# Side-chain swaps in a nanobody against a DUF3850 protein

The target was a DUF3850 domain-containing protein from a Candidatus Woesearchaeota archaeon.

Target sequence: MFDVRYKGLRIEITLAACRESMSENIDLNDVVEILEDGYDCGTGKRKKGIVERCLRKGNKVFKTVVAQTSVRYLDGFQEDVWRLIHVGKFTYSRKHKRRE

Starting nanobody, numbered sequentially: QVQLQESGGGLVQAGGSLRLSCAASGRTFSIIVMGWYRQAPGKERELVATIINEDKIFYADSVRGRFTIARDNAKNTVYLQMNSLNPEDTAVYYCNAYEAIGEPDLLRLYWGQGTQVTVSS

Predicted structure:
Amino acid sequence: MFDVRYKGLRIEITLAACRESMSENIDLNDVVEILEDGYDCGTGKRKKGIVERCLRKGNKVFKTVVAQTSVRYLDGFQEDVWRLIHVGKFTYSRKHKRRE
Amino acid sequence: QVQLQESGGGLVQAGGSLRLSCAASGRTFSIIVMGWYRQAPGKERELVATIINEDKIFYADSVRGRFTIARDNAKNTVYLQMNSLNPEDTAVYYCNAYEAIGEPDLLRLYWGQGTQVTVSS
Repeated sequence: MFDVRYKGLRIEITLAACRESMSENIDLNDVVEILEDGYDCGTGKRKKGIVERCLRKGNKVFKTVVAQTSVRYLDGFQEDVWRLIHVGKFTYSRKHKRRE
Repeated sequence: QVQLQESGGGLVQAGGSLRLSCAASGRTFSIIVMGWYRQAPGKERELVATIINEDKIFYADSVRGRFTIARDNAKNTVYLQMNSLNPEDTAVYYCNAYEAIGEPDLLRLYWGQGTQVTVSS
């Protein structure tokens, strides 16, 4: 509940993705579920370090986009994190069916 | 680190009111977003209300018109005024906050421990 991680790295959210999270009612625990249990739904042509995952629940497909990023905190400490860029949902489509 | 502590939960009769408070302590100067979520037994956690800075407020449809979120930046405290309560509002209410962490537009999420609200019919 308190500390959300994927593949050992913390997930930190952009303000833009935070707004999407609120409007779509998709929280960081949902994001972890999409990343862990979902399927790759990107083109595979995005910049390296970007992960795009989807998860079908009923007639909706939930999607998230994260990028591995080195963050520098205000005290100067640095670590690699997942930068949460996007969350969203849309009505099920064959185009978003599981890719493996 | 930011710590969040909720207070103000309890037992209340249907039609009654409660006011929840959530005080942030620690590194609080860069908290951008504060909000409230709730989780009833056997159900998924759901958004109740959230406030971005001082002027962008979101409410779940189920609470709109009955609940009001407000933030006191001087005290780093967010409040949830809950009016016209009904038994379906029974849940553990969680405060959350997003802190700016030093890179452009990246926020870190913090959760409180929760406070129980029970609405009897």

None of these binders was made or tested; all structures and binding effects are predictions.

## 1. I101→L + R108→Y

We began in the binder's CDR3. I101 lay against target E12 and Y73. R108 formed salt bridges with target E12 and E79 and a hydrogen bond with Y73, despite sitting near the positive R10.

The mutant showed sharply reduced predicted binding, with no reliable pose. Tyrosine cannot form those salt bridges, which may have mattered, but leucine could have contributed too.

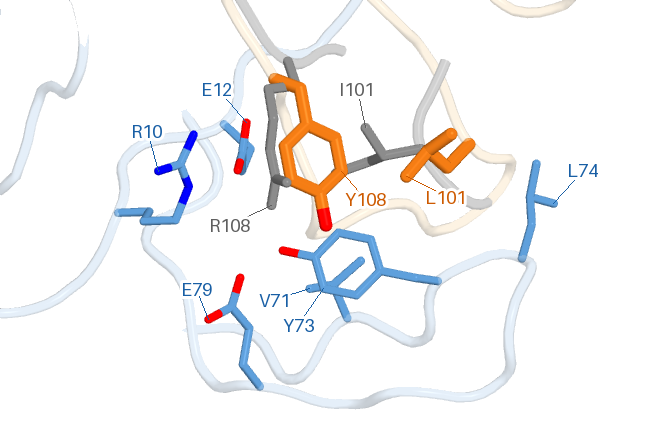
I101→L + R108→Y, laid onto the parent's pose near target E12, Y73 and E79, with old side chains gray, new ones orange and target residues blue. Each close-up shows one of several predicted models, with close polar atoms joined by dashes; some don't hold up in repeat predictions, and the text doesn't count them.

## 2. I52→F + L106→Y

The binder's I52, in CDR2, grazed target L15, R19 and M22, while CDR3's L106 nestled against E12, T14, V71 and R83.

In predicted binding, this pair was a step backward from the parent. The model could not place the mutant with confidence, and either new ring might have fitted poorly.

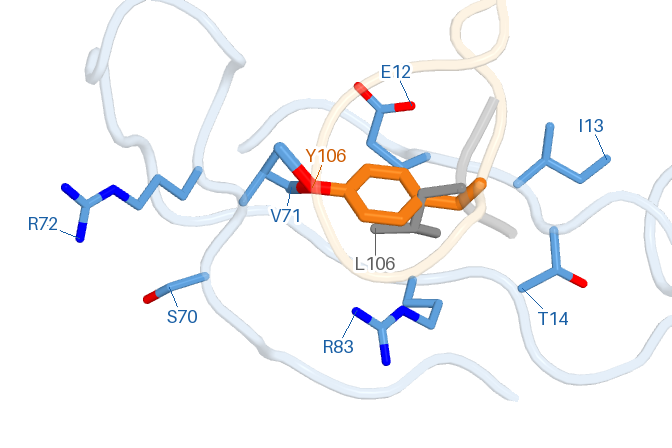
L106→Y beside target E12, T14, V71 and R83.

## 3. L107→I

The binder's L107 shared a backbone hydrogen bond with I13, on a target strand, and leaned on I13 and L15.

Predicted binding after this swap fell steeply, and no dependable pose emerged. Notice how little had changed: isoleucine is as large and greasy as leucine, but branches closer to the backbone. Shape, then, seemed to matter here.

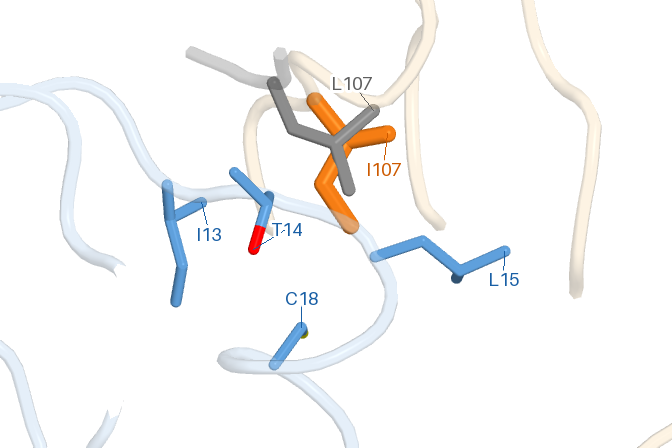
L107→I beside target I13 and L15.

## 4. D105→T + L107→I

Here the same swap at 107 came with one at binder D105, which touched target T14, hydrogen-bonded backbone to backbone with L15 and formed a salt bridge with R83.

The result was a large predicted loss relative to the parent, with the pose uncertain. Threonine gave up the charge, but L107→I had done comparable damage alone, so we learned little about position 105.

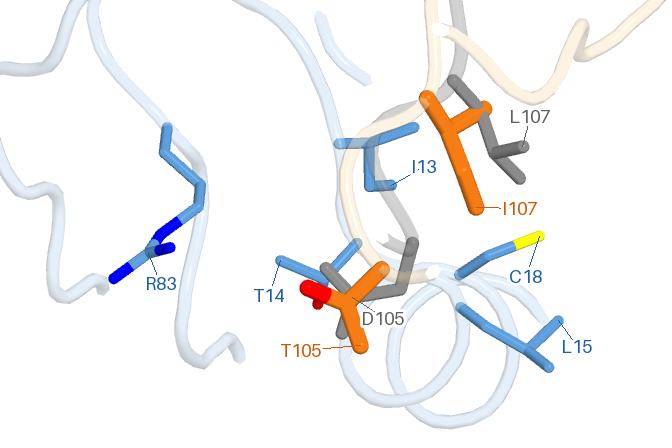
D105→T + L107→I near target I13, T14, L15 and R83.

## 5. P104→V + L106→Y

The binder's P104 only brushed target R83, while L106 occupied the patch around T14 and V71.

With both swaps, the complex was predicted to be much less stable and had no settled arrangement. A second setback involving Y106 cast suspicion on it, though removing proline could also have loosened the loop.

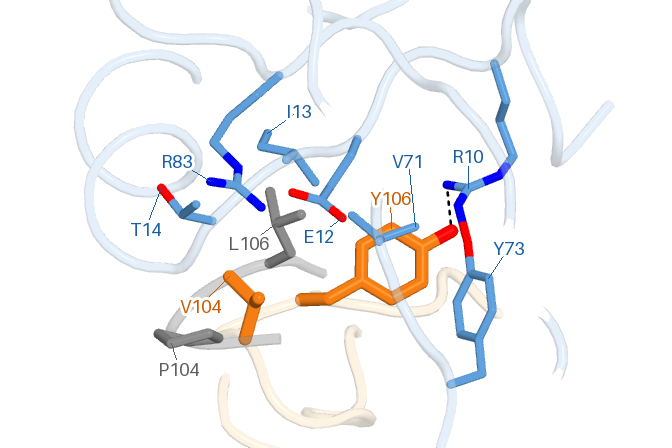
P104→V + L106→Y near target T14, V71 and R83.

## 6. L107→W + R108→Q

These binder neighbors did different jobs: L107 lay along target I13, and R108 paired with E12 and E79.

Placed in the parent, the swaps shifted predicted binding very unfavorably, leaving no trustworthy pose. Tryptophan may have crowded a site suited to leucine, and glutamine lacked arginine's charge. We could not separate the two effects.

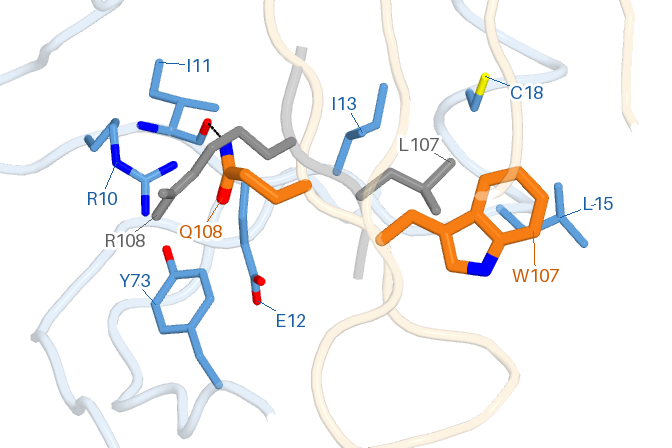
L107→W + R108→Q near target E12, I13 and L15.

## 7. G102→N + R108→L

G102, in the binder's CDR3, skimmed target R72 and L74, while R108 held its salt bridges.

This mutant showed far weaker predicted binding, and its position on the target was unresolved. Losing the salt bridges with nothing to compensate was one possible cause; an ill-suited asparagine was another.

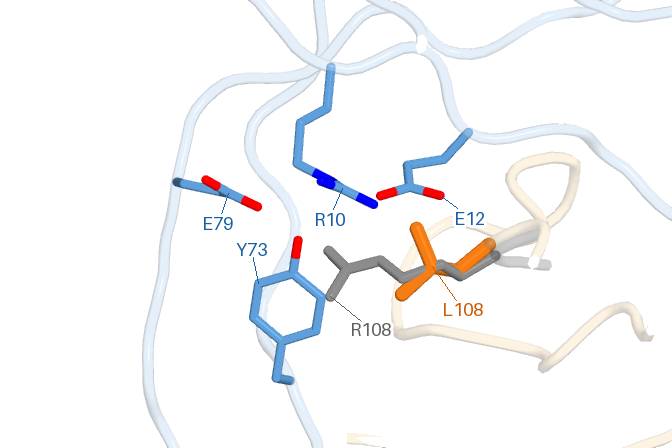
R108→L, laid onto the parent's pose near target R10, E12, Y73 and E79.

## 8. F58→Y + E99→V

The binder's F58, in CDR2, rested on M22 in a target helix. E99, in CDR3, had no lasting contact with the target.

In predicted binding, the pair was an improvement, and this mutant became the parent. Yet neither new residue touched the target consistently, and binder L47 also lost its contact with M22. The contacts did not explain the gain.

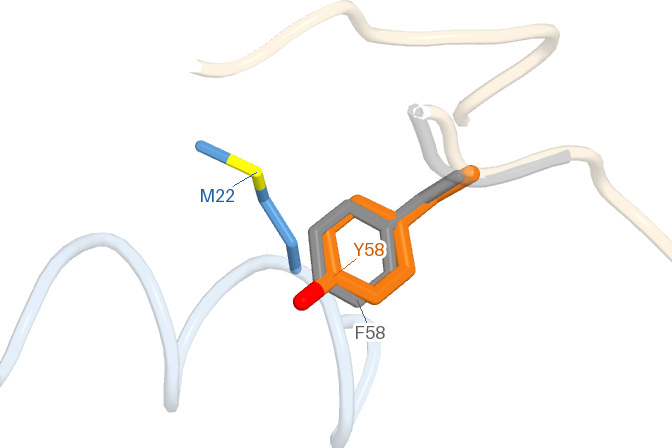
F58→Y near target M22.

## 9. T50→S + Y98→K

The binder's T50, in CDR2, touched target M22, and Y98, in CDR3, covered I13 and C18.

Predicted binding after these swaps was greatly reduced, with no convincing pose. Serine removed a methyl group, and lysine put a charge where a ring had met hydrophobic residues. Either could have weakened the nonpolar contact.

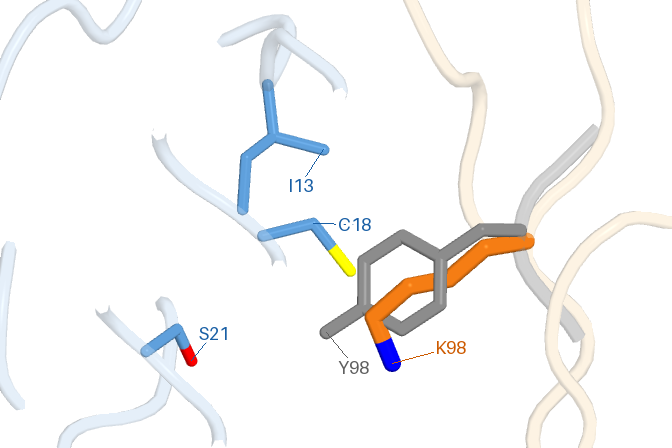
Y98→K near target I13 and C18.

## 10. L106→M + L107→W

In this parent, binder L106 contacted target E12, I13, T14, V71 and R83. L107 kept its backbone bond to I13 and touched L15.

The result was a heavy predicted loss, and the model found no clear placement. Both mutants carrying W107 had now fared badly, consistent with a shape-sensitive site, although methionine's part remained unknown.

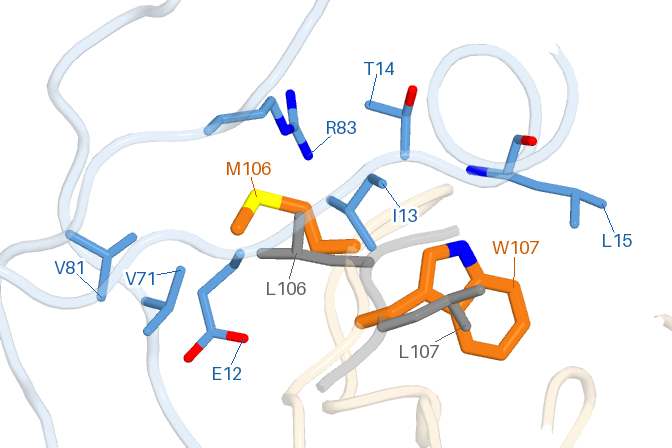
L106→M + L107→W near target I13, L15, V71 and R83.

## 11. L106→W + R108→L

This mutant changed the binder residues on either side of 107: the leucine over target T14 and V71, and the arginine paired with E12 and E79.

The complex was predicted to be about as stable as before, and the parent was kept. W106 retained leucine's partners except V71, while L108 touched target E12 and V81. Binder I101 lost E12, but in CDR1, R27 gained target Y73 and F77, and T28 gained L74.

So the salt bridges were dispensable in this setting, perhaps because new packing made up for them. Nor was a large ring at 106 always harmful.

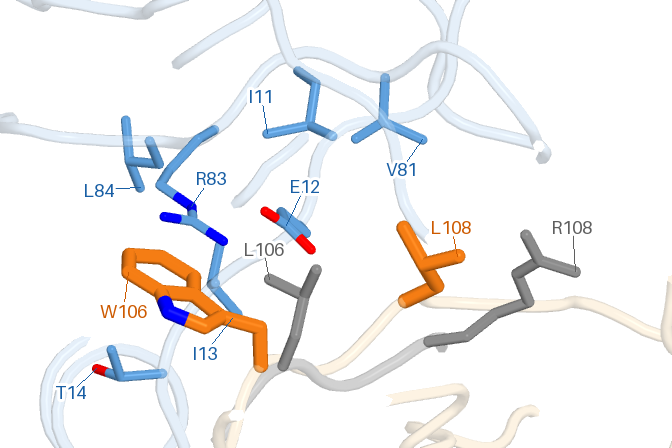
L106→W + R108→L beside target E12, T14, V81 and R83.

## 12. E54→D + P104→D

Neither the binder's E54, in CDR2, nor P104, in CDR3, made a persistent target contact in this parent.

Together, the swaps shifted predicted binding favorably, giving us a new parent. Neither aspartate made a steady contact either, though binder L47 regained target M22. Added negative charge near the target's arginines or altered loop shape might have helped, but the contacts left the cause open.

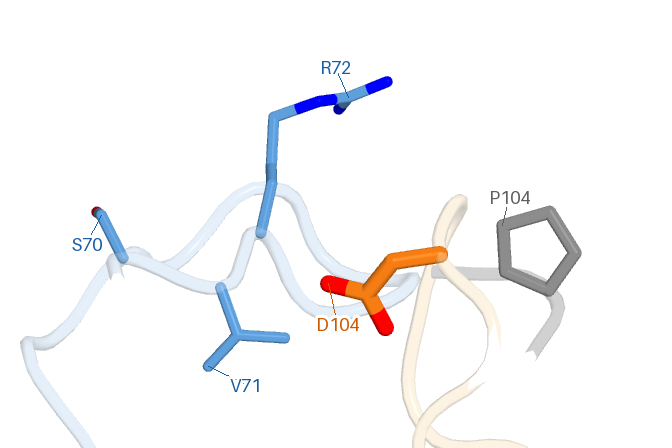
P104→D, with the old binder laid onto the new pose, near target S70, V71 and R72.

## 13. R108→Y

Now position 108 changed alone. The binder's arginine still paired with target E12 and E79, hydrogen-bonded to Y73 and lay against R10 and Y73.

The mutant showed much poorer predicted binding and no reliable pose. This time we could blame tyrosine itself, which presumably gave up the charge pairing without supplying packing to offset it.

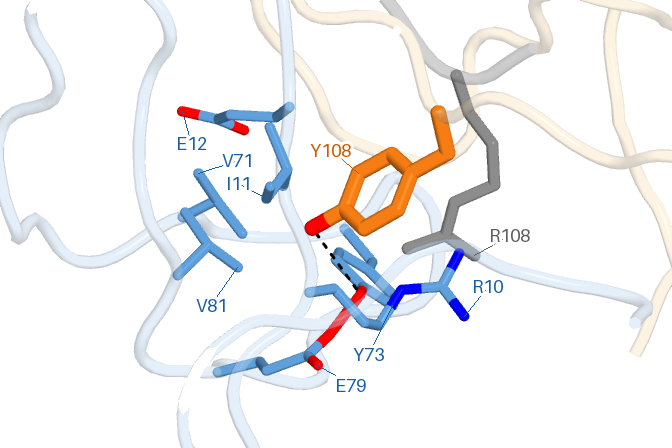
R108→Y near target R10, E12, Y73 and E79.

## 14. V33→I

V33, in the binder's CDR1, sat against the target's helical M22.

In predicted binding, the swap was a step back from the parent. Isoleucine kept M22 and also reached L15 and C18, so touching more did not mean faring better. The contacts gave no clear reason, though the extra bulk may have crowded the helix.

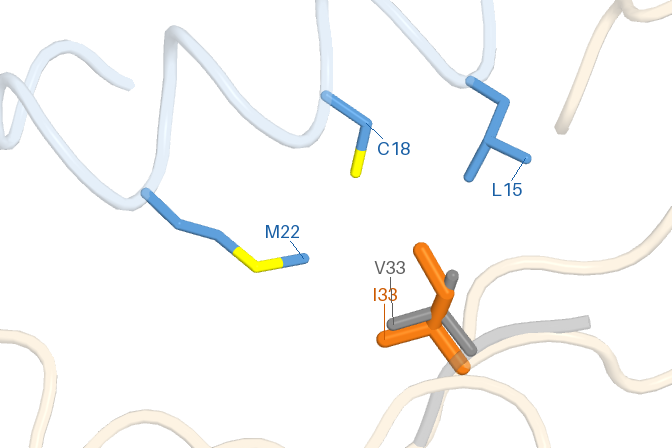
V33→I beside target L15, C18 and M22.

## 15. G102→F

The binder's G102, with no side chain, made only glancing contact with target R72, Y73 and L74.

Predicted binding after this swap improved, and the mutant became the parent. The ring settled against target E12, V71 and Y73. Binder E103 gained a backbone hydrogen bond with R72 and contact with L74, and I52 met L15, while L47 lost M22 and I101 lost E12. Phenylalanine probably filled unused space and helped seat CDR3 along the target's strand.

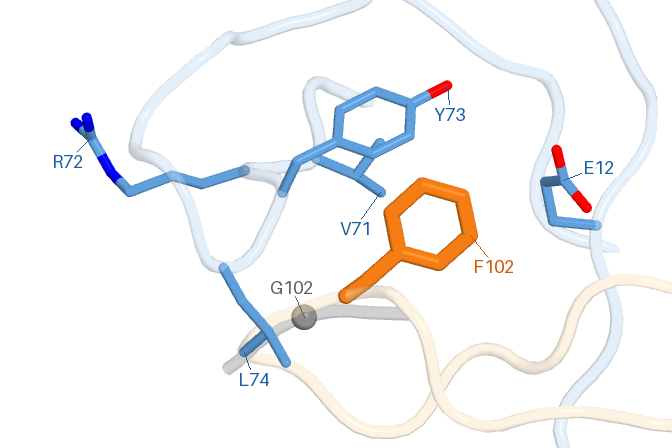
G102→F beside target E12, V71, R72 and Y73.

## 16. I101→A + R108→F

Binder I101 now touched only target Y73, while R108 retained its salt bridges and its hydrogen bond to Y73.

The result was a large predicted loss relative to the parent, with no credible pose. Phenylalanine may have shared tyrosine's shortcomings at 108, but alanine also removed hydrophobic surface, so the blame could not be assigned.

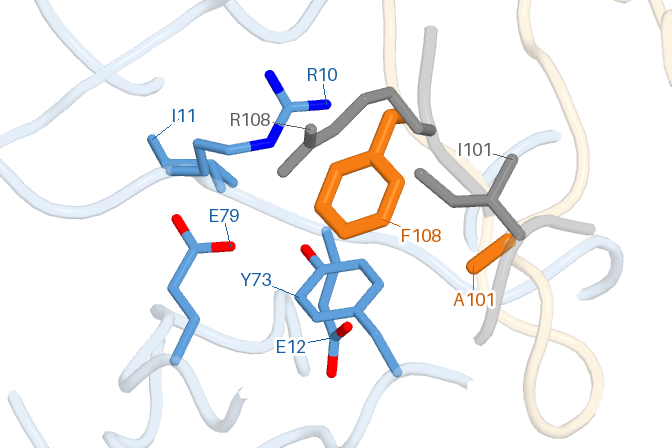
I101→A + R108→F near target E12, Y73 and E79.

## What the predictions favored

The best design was mutant 15, carrying E54→D, F58→Y, E99→V, G102→F and P104→D. Its interface was modelled with confidence, and its predicted binding was far better than the starting nanobody's.

Final sequence: QVQLQESGGGLVQAGGSLRLSCAASGRTFSIIVMGWYRQAPGKERELVATIINDDKIYYADSVRGRFTIARDNAKNTVYLQMNSLNPEDTAVYYCNAYVAIFEDDLLRLYWGQGTQVTVSS

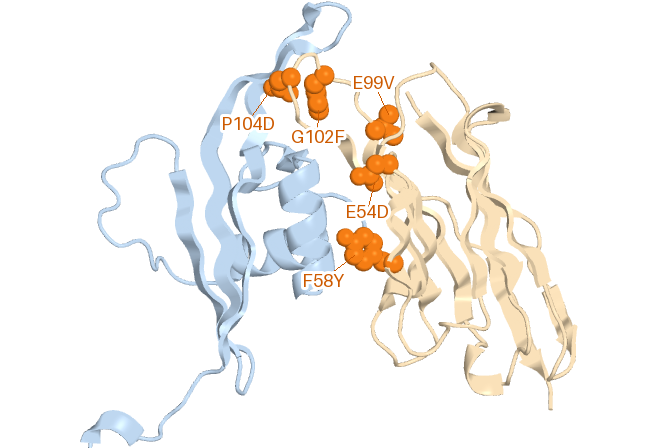
The final complex, with the target pale blue, the binder pale orange and side chains changed from the start as orange spheres.

The predictions favored a CDR3 fitted closely to the target's strands, with backbone bonds from binder L107 to I13 and from E103 to R72. The clearest preferences, each seen in a single swap, were leucine over isoleucine at 107, phenylalanine over glycine at 102, arginine over tyrosine at 108 and valine over isoleucine at 33.

Around these, the final model placed largely nonpolar binder side chains on the target: Y98 on I13 and C18, I101 on Y73, L106 on T14 and V71, and I32, T50 and I52 on the helix bearing L15 and M22. It also matched charges, pairing binder D54, E103 and D105 with target R19, R72 and R83, and binder R108 with E12 and E79. Except at 108, these residues' individual contributions were never isolated.

The predictions argued against reshaping L107, enlarging V33 or putting a ring at 108. Tyrosine at 106 and lysine at 98 were also suspect, though only tried alongside other swaps. Above all, the positive charge at 108 looked worth keeping: giving it up broke even only when leucine came with W106 and new contacts elsewhere.